The target was a Janus/Ocnus family protein from Strongyloidea, possibly a single domain of it: MPLADVPDVDIDPSGTFKYILIKCTDNSTKEEKHIVRGYYKCHFHADVLKVAREAVGSAFKLKCVGGGRIKHDNAAKDILVYGYSQV

The starting antibody Fv, with its heavy (H:) and light (L:) chains each numbered sequentially, was: VH: QVQLVQSGAEMKKPGSSVKVSCKASGGDFDAYEIDWVRQAPGQGLEWMGGILTDSGTAKYAEKFQGRLTITADRATNTAYMELSSLRFEDTAIYYCAREGDEPFSDSIYAYWGQGTLVTVSS VL: DIVMTQSPLSLPVTPGEPASISCRSNQSLVDFMGRNSLNWYLQRPGQSPQVLIYFASKRYPGVPDRFSGSGSGTDFTLKISRVEAEDVGVYYCMQGLEPPFTFGPGTKVDIK

A model of the two together, with the target as the first chain:
Amino acid sequence: MPLADVPDVDIDPSGTFKYILIKCTDNSTKEEKHIVRGYYKCHFHADVLKVAREAVGSAFKLKCVGGGRIKHDNAAKDILVYGYSQV
Amino acid sequence: QVQLVQSGAEMKKPGSSVKVSCKASGGDFDAYEIDWVRQAPGQGLEWMGGILTDSGTAKYAEKFQGRLTITADRATNTAYMELSSLRFEDTAIYYCAREGDEPFSDSIYAYWGQGTLVTVSS
Amino acid sequence: DIVMTQSPLSLPVTPGEPASISCRSNQSLVDFMGRNSLNWYLQRPGQSPQVLIYFASKRYPGVPDRFSGSGSGTDFTLKISRVEAEDVGVYYCMQGLEPPFTFGPGTKVDIK
């Protein structure tokens, strides 16, 4: 799977939840992009990374470089980002 | 500005249950972990479990699995713990605590309730 | 479970003198971001715990600069450069790396 096929944003469609900003590196080509992941049921930001690794697969190296909280209402197309921090 | 206010002290008999409330005000409730930590008389601090308030997903220390239930009510910004089958050893001060706003260490307890004394005696 | 130990368990101090508290874990506390997931709390008599230090060395906002934390991996230290009367209480270290989150046994700091 090429890097371009890894979704740039994969966040749950509604709710208030933790998210992370990830540097995604293709292990073979060394190309990189930033992706956003956020999942409603994750207690910790570390859990979000675990879920993202399972979904993206071992062809890519994932490094968490930021995160915070999202309030998402996909039906209303509303997103509020808060509690943000970048490393 | 975040404040956690807990329900009052409880006197209970062995084998009964207790439910303690923790009302949050002055900040965001959703997507913050609220955890429960207890302290037996003259003893240290013991993590019991916690809840992710928006999803209502709870996590428990194994020693409490089966008799501890943690819930949240988003309409009132209140978390609850219920401990059943009470024993003398469950006599303790029960604290709720909310994680801080700092990401990536979701276990930083920046805000604490005042504590609720639960006494288990015959 | 991650086991946390502290020494000393009791620390009588004279106001104005330095104090030092050691905390040790039985496994590394380095998290997925490379940070040390070790926090310090103070519980003053009759009060709830309050956070002093997070990520081993970061002072929580409003905490006086006489408190400092250091260490990495499994070995950590809390220092009070000049103890004041209000610093009396029990100091707990806590690992925040993985559930069940665990506290050290506490170090009781008292004025001599």

All structures and binding effects described here were computed by a prediction model, and none was measured in a laboratory.

Round 1 made the mutation H:Thr57→Ser in CDR-H2, and the design was predicted to bind better. Threonine had rested against target His43 and hydrogen-bonded to it through the backbone. Serine kept these contacts and added a side-chain hydrogen bond to the same histidine, while H:Glu33 gained contact with target Phe44. Losing the methyl group may have freed the hydroxyl to face its partner. This design became the reference, the best so far and the basis for further mutations.

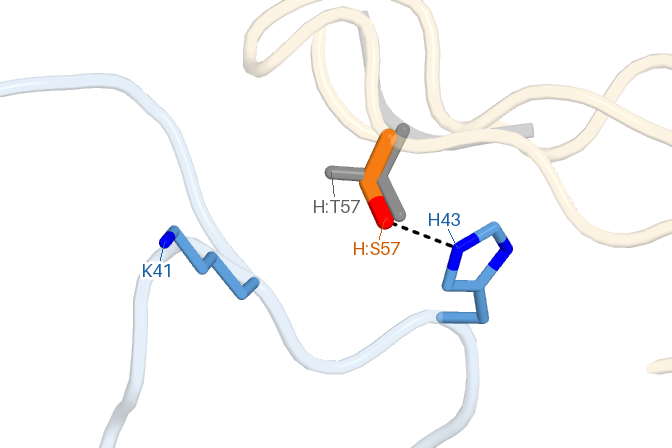
H:Thr57→Ser beside target Lys41 and His43, with the old side chain in gray, the new one in orange and target residues in blue. In every panel, a dashed line is a polar contact in that particular model; the discussion ignores those that don't recur across predictions.

Round 2 tried H:Ser57→Phe, and predicted affinity fell. The ring reached target Lys41, but only the backbone hydrogen bond to target His43 survived, and H:Glu33 lost target Phe44. A side chain with no hydroxyl apparently could not make up for the polar contact it gave away. Serine stayed.

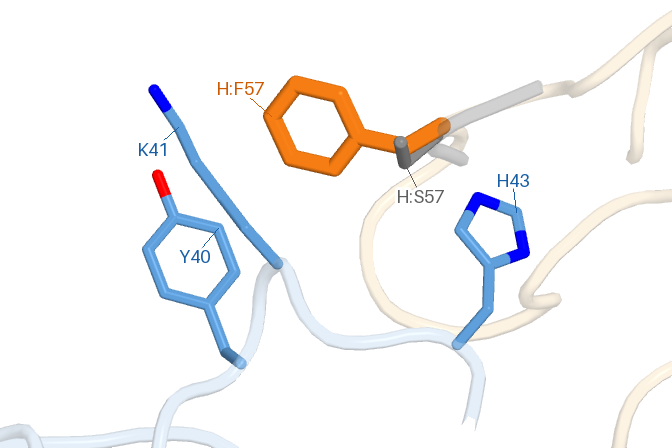
H:Ser57→Phe with target Tyr40, Lys41 and His43.

Round 3 combined H:Glu102→Gly and H:Ser107→Gly in CDR-H3, L:Ser37→Ala in CDR-L1 and L:Tyr60→Ala in CDR-L2. Together they were computed to be favorable. Position H:102 only grazed target Arg69 before and after, and the others had no stable contact with the target, so the contacts did not explain the gain. Glycines can let a loop adopt new shapes, but no single mutation could be credited. All four entered the reference.

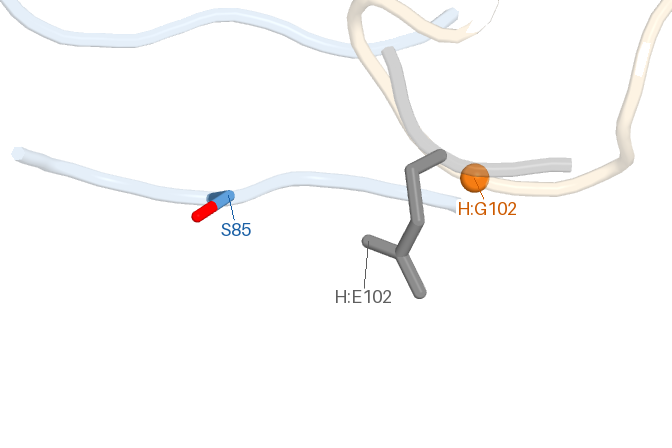
H:Glu102→Gly with target Ser85.

Round 4 introduced H:Pro103→Ser in CDR-H3, which was predicted to weaken binding. Proline had lain against target Gly67 and Ser85, whereas serine hydrogen-bonded to the backbones of target Gly67 and Gly83. Elsewhere, H:Lys59 gained a salt bridge to target Asp47, and H:Asp106 lost its packing against target His45. Proline's close fit and rigid backbone probably counted for more than the new polar contacts. The reference kept proline.

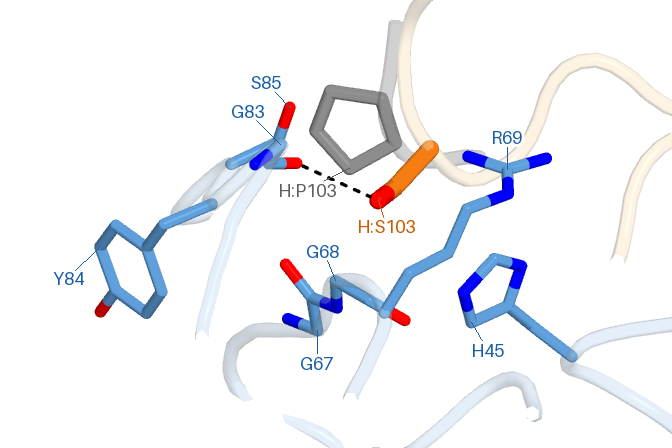
H:Pro103→Ser among target residues including Gly67, Gly83 and Ser85.

In round 5, H:Phe104→Asn in CDR-H3 left predicted affinity about the same. Phenylalanine had covered target His45, Cys64, Gly66 and Gly67, while asparagine merely brushed target Gln86 and Val87. New contacts from CDR-H1 to target Tyr82 and Lys18 may have offset the loss, so an extensively packed ring was not necessarily an essential one. With no gain, the mutation was dropped.

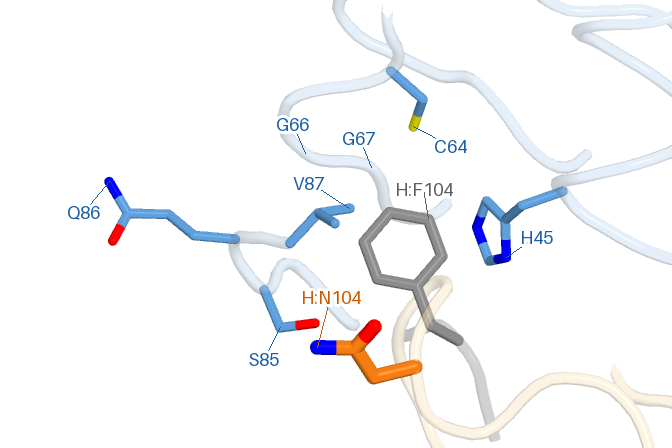
H:Phe104→Asn with target His45, Cys64, Gly66, Gly67, Gln86 and Val87.

Round 6 tested H:Tyr32→Leu in CDR-H1, which was computed to be roughly neutral. Leucine leaned on target Arg69 as tyrosine had. That arginine lost its hydrogen bond to the H:Ala31 backbone but gained one to the H:Asp30 backbone, along with a salt bridge to H:Asp28. An aliphatic side chain seemed adequate here, though the reference retained tyrosine.

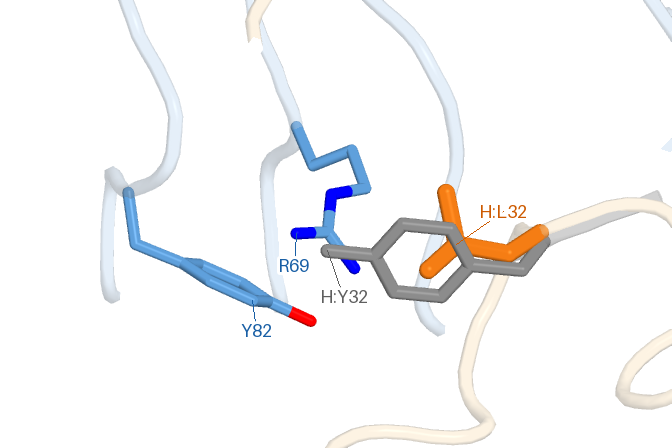
H:Tyr32→Leu near target Arg69 and Tyr82.

Round 7 made H:Asp54→Glu in CDR-H2, with little change in predicted binding. Aspartate had touched and hydrogen-bonded to both target Thr16 and Tyr40. The longer glutamate held on to Thr16 and traded Tyr40 for target Gly15, while hydrogen bonds formed elsewhere to target Tyr82 and Arg69. The exchange appeared to be even, and aspartate remained.

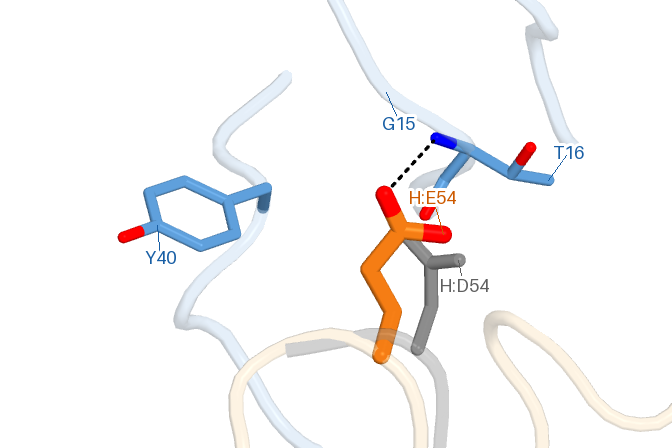
H:Asp54→Glu with target Gly15, Thr16 and Tyr40.

Round 8 brought H:Glu33→Tyr in CDR-H1, and the design was predicted to bind far worse. Glutamate had hydrogen-bonded to target His43 and lain against it and Phe44. Tyrosine preserved the packing without the bond, and H:Ser57 also lost its hydrogen bonds to that histidine. The bulky ring probably disturbed the polar arrangement around His43. It was not kept.

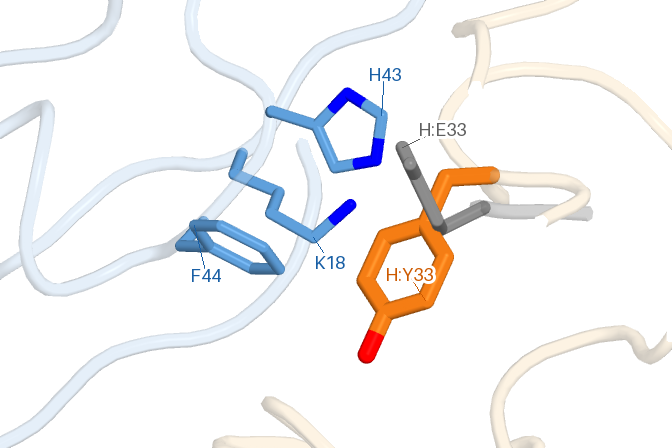
H:Glu33→Tyr beside target Lys18, His43 and Phe44.

In round 9, H:Asp30→Ser in CDR-H1 was expected neither to help nor to hurt. Both side chains touched target Thr16, and the serine's backbone added a hydrogen bond to target Tyr82. The negative charge therefore seemed dispensable at this position. The reference was unchanged.

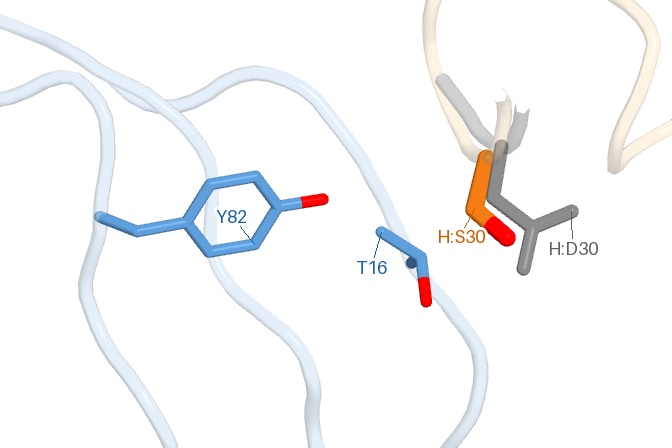
H:Asp30→Ser with target Thr16 and Tyr82.

Round 10 changed the next residue, H:Ala31→Glu, and predicted affinity fell sharply. Alanine had nestled among target Thr16, Phe17 and Arg69, with its backbone hydrogen-bonded to the arginine. Glutamate still met Thr16 and bonded to target Tyr82, but it lost Phe17 and Arg69, and neighboring binder residues lost contacts too. An acid near an arginine can look attractive, yet no salt bridge formed, probably because the space suited only a small side chain. Alanine stayed.

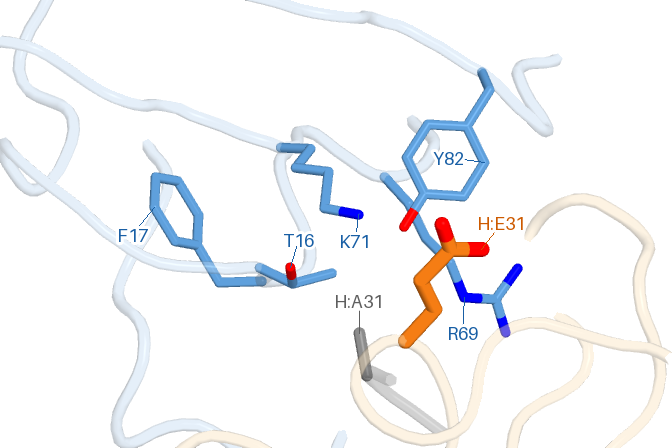
H:Ala31→Glu among target Thr16, Phe17, Arg69, Lys71 and Tyr82.

Round 11 tried H:Glu33→Asp, which was computed to be strongly unfavorable. Shorter by one methylene, aspartate left target His43 and Phe44 and formed a salt bridge with target Lys18. CDR-H2 also lost packing against target Tyr40, Lys41 and His43. The same charge on a shorter arm had found a different partner, apparently at the expense of the hold on this target loop. Glutamate was retained.

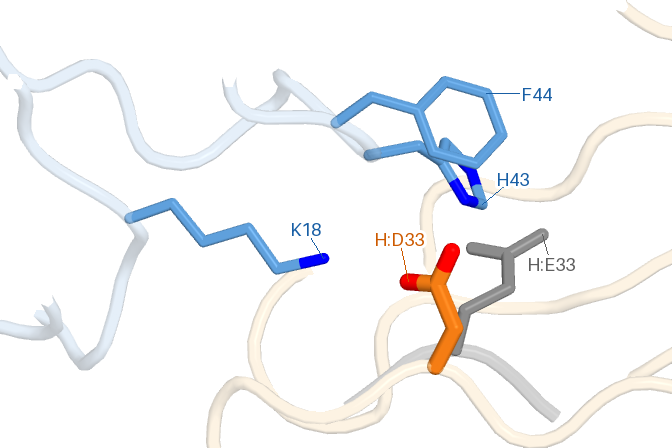
H:Glu33→Asp with target Lys18, His43 and Phe44.

Round 12 introduced H:Ser55→Tyr in CDR-H2, which was predicted to strengthen binding. Both residues contacted target Tyr40 and Lys41, but a ring plausibly offered more surface to an aromatic neighbor and to the hydrocarbon stem of a lysine. H:Phe104 also reached target Val87. The gain came despite losses that included the bond from H:Asp54 to target Thr16 and the backbone bond from H:Ser57 to target His43. This design became the reference.

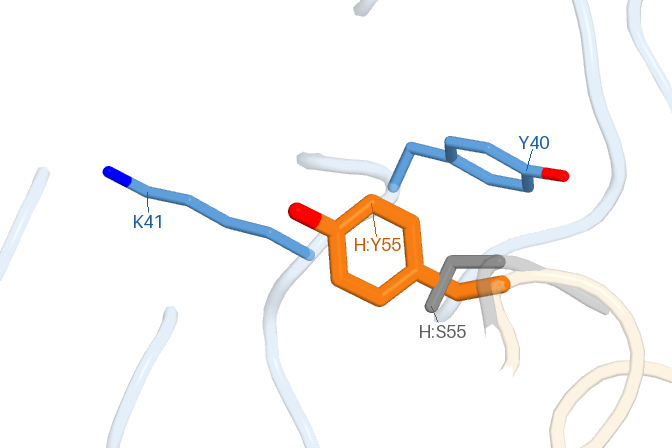
H:Ser55→Tyr beside target Tyr40 and Lys41.

In round 13, H:Ser57→Asn was expected to hurt binding. Serine's side-chain hydrogen bond to target His43 gave way to a backbone one, and H:Asp54 lost its hold on target Tyr40. Polarity alone seemed insufficient: threonine, phenylalanine and asparagine were all larger than serine, and none made its side-chain bond. The reference kept serine.

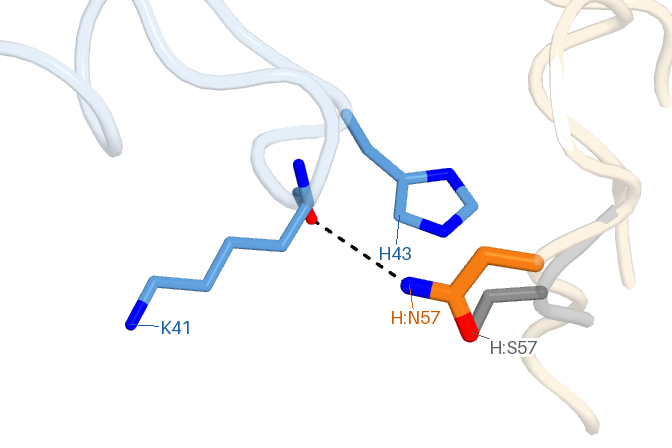
H:Ser57→Asn with target Lys41 and His43.

Round 14 made H:Gly102→Trp in CDR-H3, and the design was predicted to bind worse. Glycine had scarcely met target Arg69. The tryptophan's backbone hydrogen-bonded to it, but H:Asp101 lost its own such bond, and H:Glu33 packing and the H:Ser57 bond at target His43 disappeared. The indole found no steady partner and may have shifted the surrounding loops. Glycine remained.

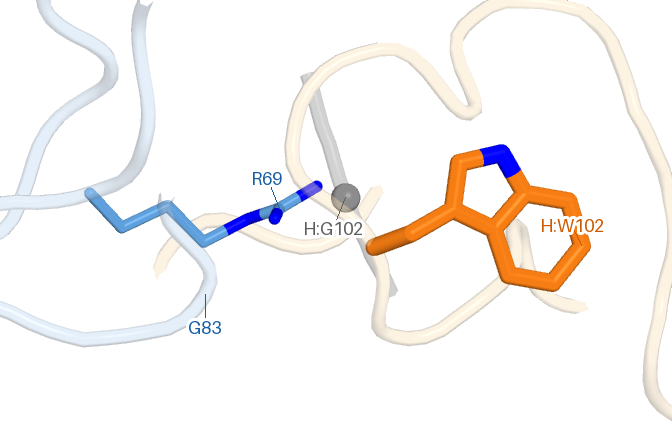
H:Gly102→Trp near target Arg69 and Gly83.

Round 15 tested H:Glu33→Val, and predicted affinity held about level. Valine touched target His43 without a hydrogen bond, H:Ser57 lost its bond there too, and H:Lys59 took up contact with target Phe44. Neither the charge at H:33 nor these bonds were thus indispensable, at least in this reference. The earlier penalties more likely reflected tyrosine's bulk and aspartate's departure from His43. Valine was not carried forward.

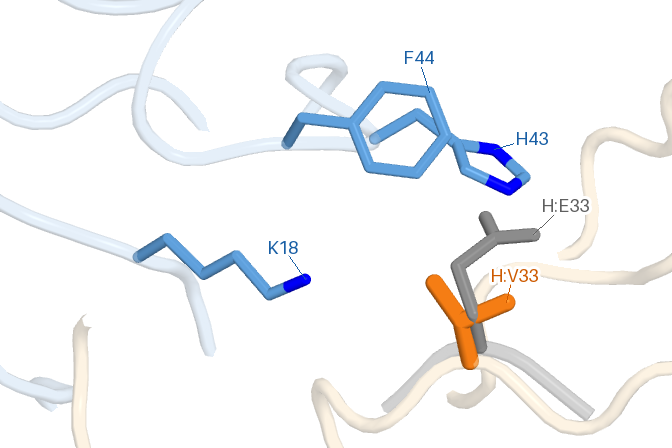
H:Glu33→Val beside target Lys18, His43 and Phe44.

In round 16, H:Tyr32→Phe was computed to make little difference. The ring still rested against target Arg69, and the only contact lost was between H:Phe104 and target Ser85. Like leucine before it, phenylalanine suggested that the hydroxyl contributed little. Tyrosine stayed.

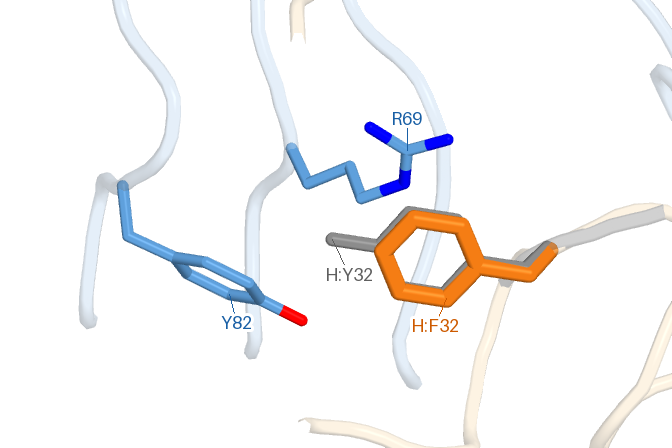
H:Tyr32→Phe with target Arg69 and Tyr82.

The best design overall was the reference from round 12: VH: QVQLVQSGAEMKKPGSSVKVSCKASGGDFDAYEIDWVRQAPGQGLEWMGGILTDYGSAKYAEKFQGRLTITADRATNTAYMELSSLRFEDTAIYYCAREGDGPFSDGIYAYWGQGTLVTVSS VL: DIVMTQSPLSLPVTPGEPASISCRSNQSLVDFMGRNALNWYLQRPGQSPQVLIYFASKRAPGVPDRFSGSGSGTDFTLKISRVEAEDVGVYYCMQGLEPPFTFGPGTKVDIK

It carried H:Ser55→Tyr, H:Thr57→Ser, H:Glu102→Gly, H:Ser107→Gly, L:Ser37→Ala and L:Tyr60→Ala. It was predicted to bind far better than the starting Fv, and its interface was modelled with confidence.

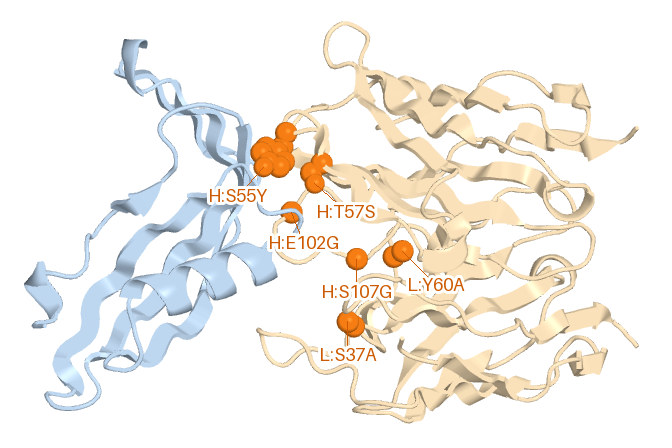
The whole final complex, with the target in pale blue, the binder in pale orange and side chains that differ from the start as orange spheres.

Overall, the predictions favored a binder that fitted closely around the target loop from Tyr40 to Phe44, with an aromatic tyrosine at H:55, a small hydroxyl side chain at H:57, and glutamate or valine against target His43 at H:33. Along the target's strands, they favored a small alanine at H:31 and proline at H:103. They also preferred glycines at H:102 and H:107 with alanines at L:37 and L:60, though these were introduced only as a group.

Other modelled contacts were never varied, so their importance remained an inference. Acidic H:Glu99 paired with target Lys18 and Arg69, and H:Asp106 hydrogen-bonded to target His45. Hydrophobic L:Phe32 and L:Met33 covered the patch around target Cys64, while L:Pro99 and L:Phe101 met target Phe44.

The predictions tolerated the substitutions tried at H:30, H:32, H:54 and H:104 without rewarding them. They disfavored larger residues at H:57, tryptophan at H:102 and serine at H:103, and they argued most strongly against glutamate at H:31 and tyrosine or aspartate at H:33.